Nanobody design against a Nocardia sigma-70 region 4 protein

The nanobody covered a surface of helices and two loops on an RNA polymerase sigma-70 region 4 domain-containing protein from Nocardia. One loop presented tryptophan, methionine and serine, and the other ran through serine, glycine, valine and glutamate.

Target sequence: MSIEAEDARRIFIEEYRFLREGWMSHESIARKFGISVATLQTRVMRYGCMVLTAAEQRASDHLDHLIERGEPFTADELSGVEDTVVFWLIGTALKRGRIRSSQAETGRKHRASVYTPVGGHR

Starting nanobody: QVQLVETGGGLVQPGGSLRLSCTASGFTFSSSNMYWVRQAPGKGLEWLSGIEGKSGTTSYARSVKGRFTISRDNAKNTLYLQMNSLQPDDTAVYFCVKAPSGYDPNPYKDYWGQGTQVTVSS

Numbering runs sequentially along each chain, without an antibody scheme. Initially, binder Asn33, Glu52 and Ala99 surrounded target Trp23, while the third complementarity-determining loop (CDR3) reached both target loops. Binder framework residues Leu45, Trp47 and Trp112 met the helices. All structures and binding effects here were computed and would need experiments to confirm them.

Mutant 1. Tyr103→Gly removed a CDR3 side chain that had no lasting contact with the target. The mutation was expected to help and entered the parent sequence, the best design so far. Glycine made no stable contact either, so the contacts did not explain the gain.

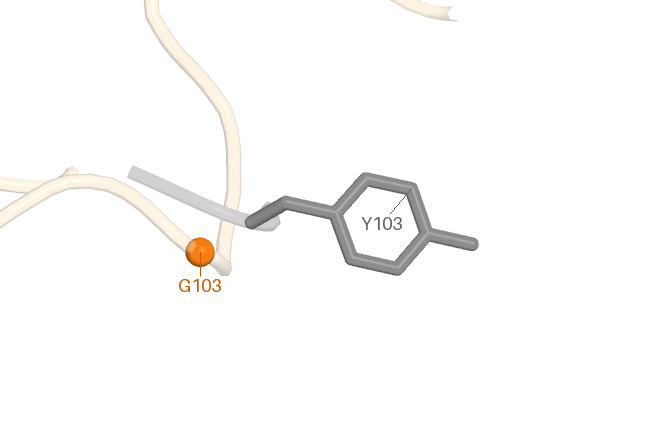
Tyr103→Gly is shown with the old residue gray and the new orange; target residues, blue in close-ups, are too distant to appear. Dashes in these pictures mark polar contacts in a single prediction; a bond that most other predictions lack is treated as absent in the text.

Mutant 2. Gly50→Asn added a side chain in CDR2 where glycine had grazed target Trp23. It was predicted to diminish binding sharply and was dropped. The nanobody could no longer be placed reliably, perhaps because there was little room for a side chain beside the tryptophan.

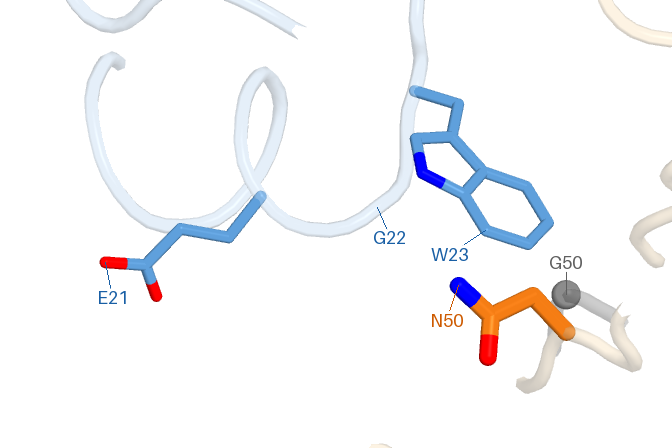
Gly50→Asn is shown beside target Glu21, Gly22 and Trp23.

Mutant 3. Tyr35→Met + Pro107→Glu + Asp110→Ser changed residues that had, respectively, packed against target Met24, rested on target Gly80, and hydrogen-bonded to target Ser25 and Ser28. The mutant was far inferior by the score, and the parent sequence stood. No dependable pose emerged, and the loss could not be apportioned among the mutations.

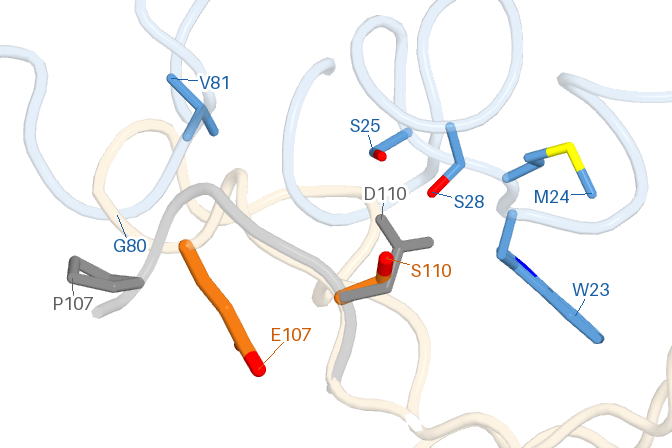
Asp110→Ser and Pro107→Glu are overlaid on the earlier pose, near target Ser25, Ser28 and Gly80.

Mutant 4. Gly50→Glu put an acid at the position that lightly touched target Trp23. This was expected to hurt badly and was not kept. As with the neutral asparagine, no convincing complex formed, suggesting a problem of size more than charge.

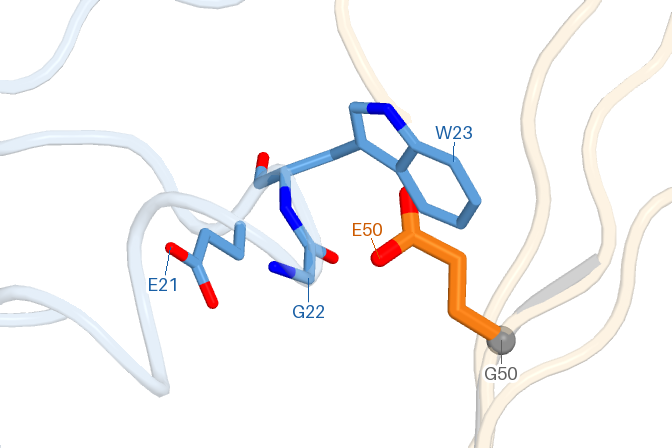
Gly50→Glu is overlaid on the earlier pose beside target Glu21, Gly22 and Trp23.

Mutant 5. Pro107→His replaced the CDR3 proline lying against target Gly80. Predicted to boost binding, it joined the parent sequence. Histidine had no persistent contact, but binder Gly103 gained a backbone hydrogen bond with target Gly80, binder Tyr108 packed against that same residue, and binder Trp112 recovered its bond to target Ser28. Removing proline's backbone constraint may have let the loop settle.

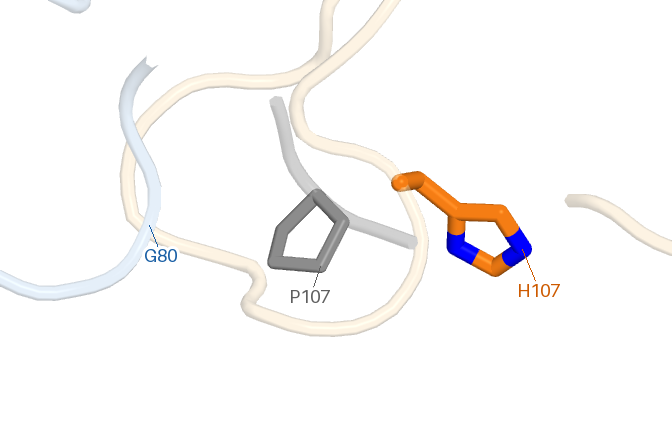
Pro107→His is shown with target Gly80.

Mutant 6. Pro105→Asp altered a CDR3 proline that only brushed target Gly80. Predicted binding was essentially unchanged, so the parent sequence kept proline. Aspartate found no steady partner, consistent with a position that contributed little at this stage.

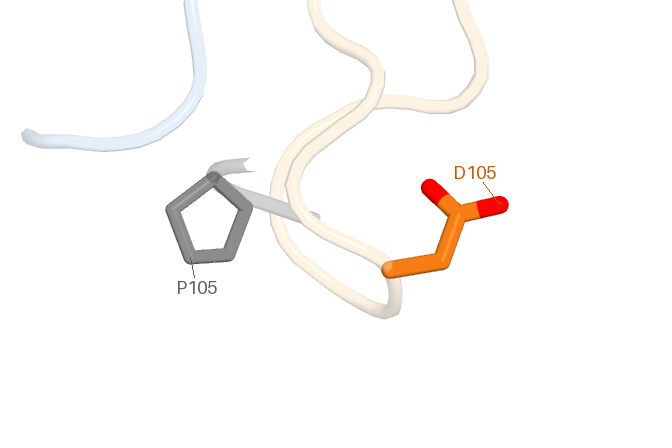
Pro105→Asp is shown with the old binder overlaid on the new pose and no target residue in range.

Mutant 7. Asn33→Thr + Ile51→Met + Glu52→Asp changed three residues around target Trp23, which positions 33 and 52 packed against and position 51 scarcely reached. The combination was superior by the score and was carried forward. Those contacts persisted, while binder Ala99 left target Trp23 and binder Tyr108 left target Val81. Binder Gly103 switched its backbone bond from target Gly80 to Ser79, and binder Asp104 and Tyr108 gained backbone bonds to target Gly80 and Glu82, respectively. This fuller pairing may explain the gain, though no single mutation could be credited.

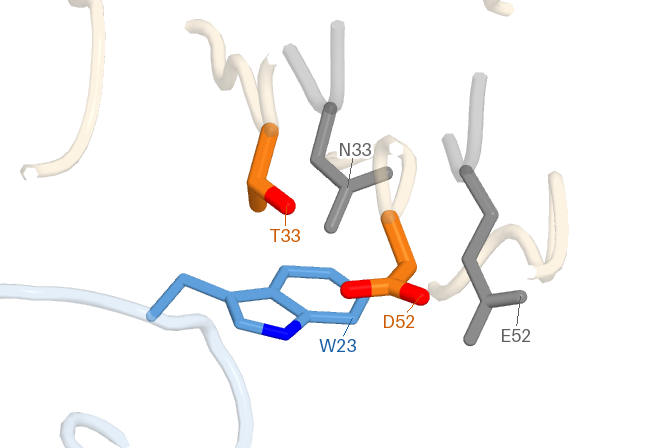
Glu52→Asp and Asn33→Thr are shown around target Trp23.

Mutant 8. Tyr35→Met exchanged the CDR1 ring lying against target Trp23 and Met24 for a flexible chain. It was predicted to diminish binding greatly and was discarded. No reliable pose remained, suggesting that hydrophobicity alone could not replace tyrosine's broad, rigid face.

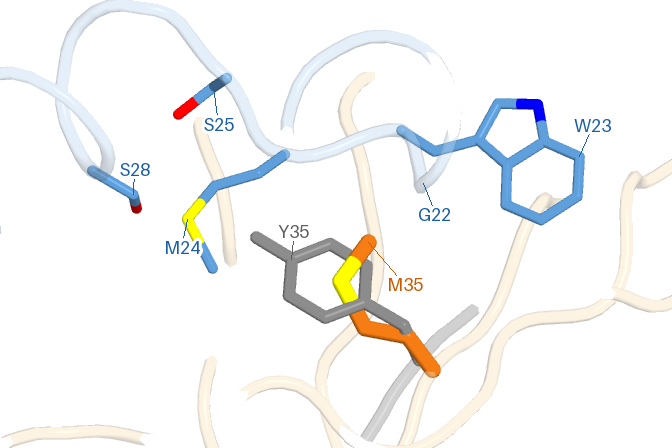
Tyr35→Met is shown with target Trp23, Met24 and their neighbors.

Mutant 9. Lys54→Arg changed a CDR2 residue that just reached target Arg58. The mutation was expected to help and was retained. The new arginine packed against target Arg58 despite their like charges. Flat guanidinium groups can stack, and such packing may have outweighed the repulsion.

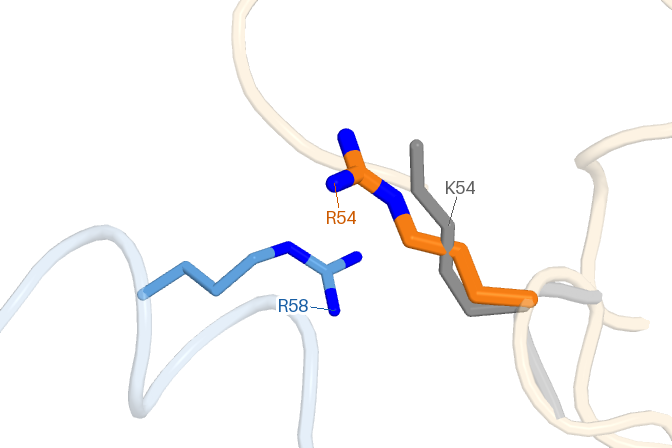
Lys54→Arg is shown beside target Arg58.

Mutant 10. Met51→Ile + Arg54→Lys + Gly103→Asp altered residues that had, respectively, grazed target Trp23, packed against target Arg58 and hydrogen-bonded to target Ser79. Inferior by the score, the mutant was set aside. Binder Asp103 formed a salt bridge with target Arg58, but the packing at position 54 disappeared, as did the backbone bonds from positions 103 and 104. The ion pair apparently could not repay those losses.

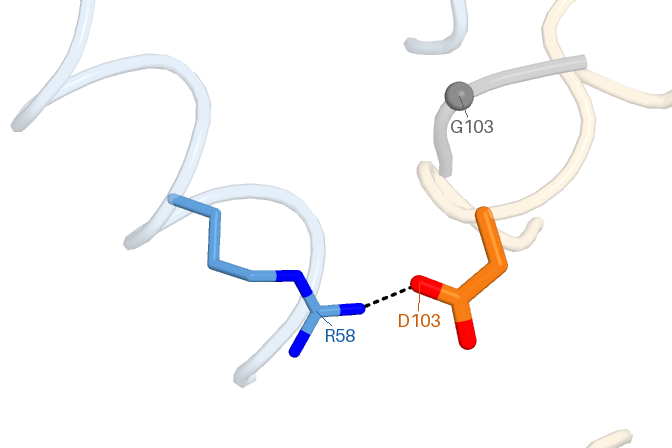
Gly103→Asp is shown near target Arg58, with the old binder overlaid on the new pose.

Mutant 11. Asp52→Arg reversed the charge of a residue that both packed against and hydrogen-bonded to target Trp23. It was expected to hurt severely, and aspartate stayed. The complex had no trustworthy arrangement, plausibly because arginine was too long for the site and its side chain could not accept a hydrogen bond.

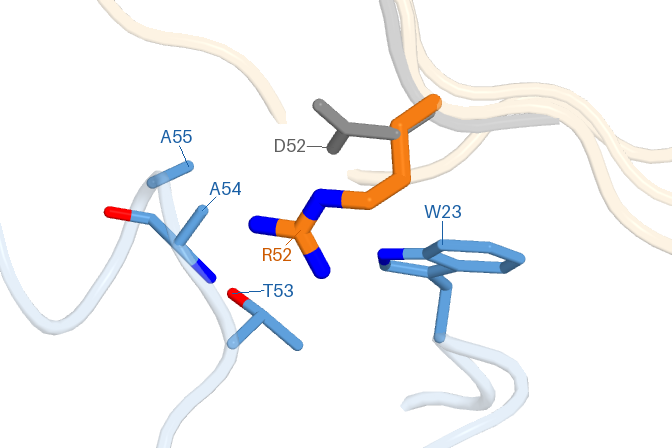
Asp52→Arg is overlaid on the earlier pose near target Trp23, Thr53, Ala54 and Ala55.

Mutant 12. Gly102→Asn + Gly103→Thr + Asp104→Asn rewrote the CDR3 stretch whose backbone paired with target Ser79 and Gly80. The set was predicted to diminish binding and was not adopted. Binder Asn102 now rested on target Ala55, but all three positions lost their backbone bonds. The pairing may have required conformations that glycine adopts most easily.

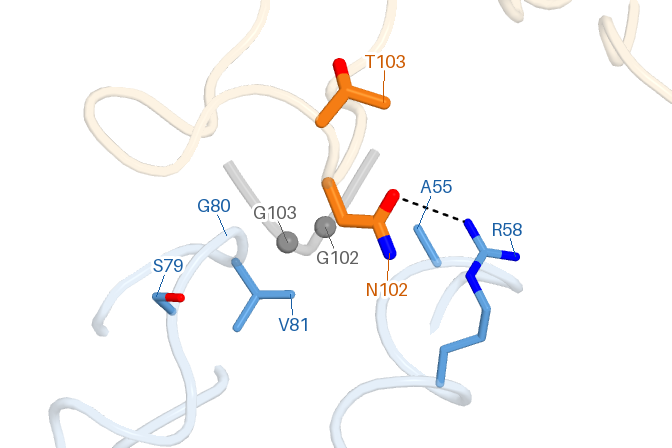
Gly102→Asn and Gly103→Thr are shown with target Ala55, Arg58, Ser79, Gly80 and Val81.

Mutant 13. Thr33→Val + Gly50→Ala + Pro100→Leu replaced a threonine packed against target Trp23, a glycine grazing it, and a proline skimming target Ala55 and Gly80. By the score the mutant was far inferior, leaving the parent sequence unchanged. Valine kept the packing, alanine brushed target Gly22, and leucine met target Glu82. However, binder Asp52 lost its bond to target Trp23, and binder Arg54 and Ser59 lost their packing. Added bulk may have displaced CDR2, though the responsible mutation was not isolated.

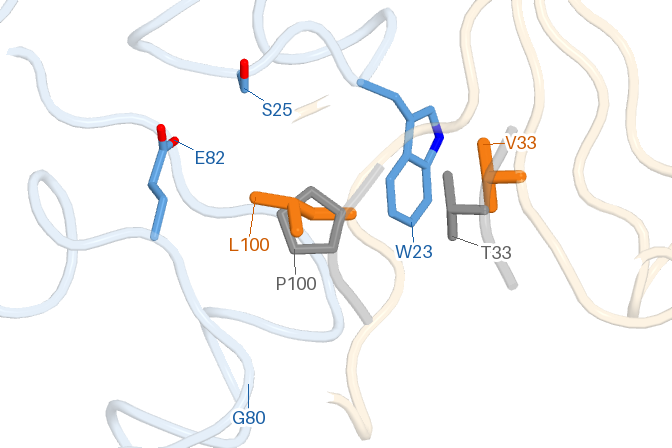
Pro100→Leu and Thr33→Val are shown with target Trp23, Ser25, Gly80 and Glu82.

Mutant 14. Asp110→Thr changed the CDR3 residue that hydrogen-bonded to the target's Ser25 backbone and its Ser25 and Ser28 side chains. The mutation was expected to hurt greatly and was rejected. No credible pose was found. A lone hydroxyl probably could not replace a carboxylate accepting several bonds, a reading also compatible with the serine in mutant 3.

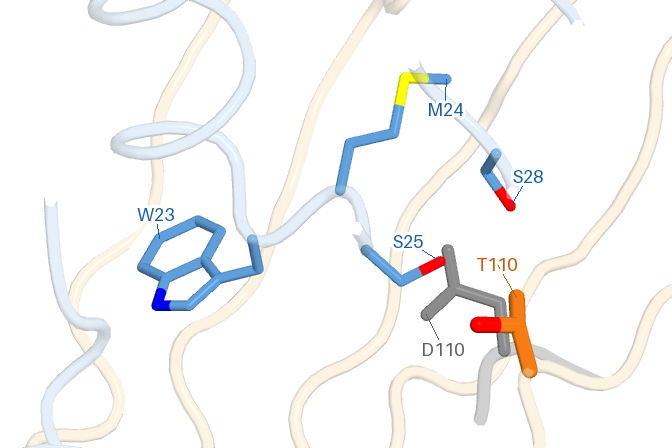
Asp110→Thr is overlaid on the earlier pose beside target Trp23, Met24, Ser25 and Ser28.

Mutant 15. Arg54→Asp substituted an acid for the arginine lying against target Arg58. It was predicted to diminish binding, so arginine remained. A salt bridge to target Arg58 formed, but binder Gly103, Asp104 and Pro105 each lost a contact with target Ser79 or Gly80. Reaching the partner with a short side chain may have shifted the nanobody at the expense of CDR3.

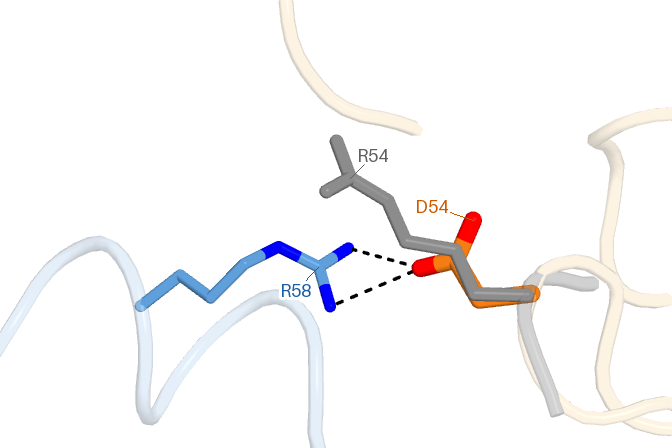
Arg54→Asp is shown beside target Arg58.

Mutant 16. Pro100→His replaced a CDR3 residue in marginal contact with target Ala55 and Gly80. This mutant was inferior by the score and was not kept. Histidine hydrogen-bonded to the target's Gly80 backbone, but binder Gly102 and Gly103 lost their backbone pairing and binder Asp52 lost its bond to target Trp23. Proline probably helped by holding the loop's shape.

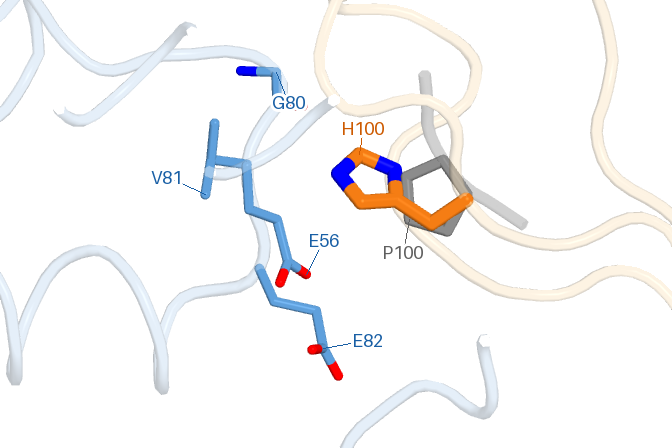
Pro100→His is shown with target Glu56, Gly80, Val81 and Glu82.

The best design overall was mutant 9, carrying Asn33→Thr + Ile51→Met + Glu52→Asp + Lys54→Arg + Tyr103→Gly + Pro107→His. It was far superior to the start by the score, and its interface was predicted with moderate confidence.

Final nanobody: QVQLVETGGGLVQPGGSLRLSCTASGFTFSSSTMYWVRQAPGKGLEWLSGMDGRSGTTSYARSVKGRFTISRDNAKNTLYLQMNSLQPDDTAVYFCVKAPSGGDPNHYKDYWGQGTQVTVSS

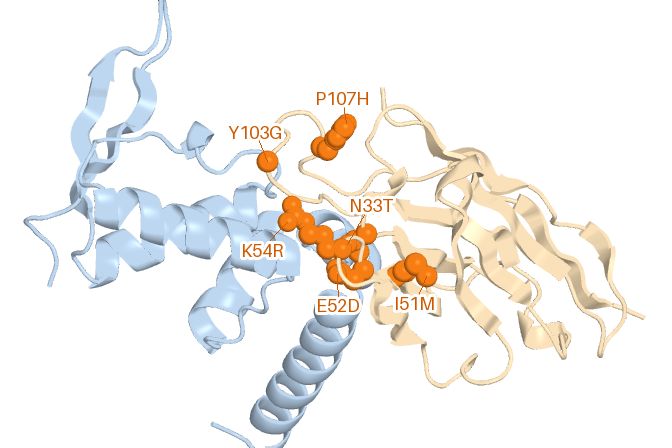
The final complex is shown with the target pale blue, the binder pale orange and the side chains that differ from the start as orange spheres.

The predictions favored a binder that fitted closely around target Trp23 and Met24, with an aromatic residue at binder position 35, glycine at 50, and the compact Thr33 and Asp52, which arrived together with Met51. They also favored a carboxylate at binder position 110 for target Ser25 and Ser28, and arginine at 54 against target Arg58. The target's Ser79 to Glu82 loop was best met largely through CDR3 backbone bonds, with glycines at 102 and 103, proline at 100 and histidine over proline at 107. Binder Leu45, Trp47, Tyr108 and Trp112 also carried contacts but were never varied. The predictions argued against bulk at binder position 50, arginine at 52, and new salt bridges or side-chain hydrogen bonds that came at the cost of backbone pairing.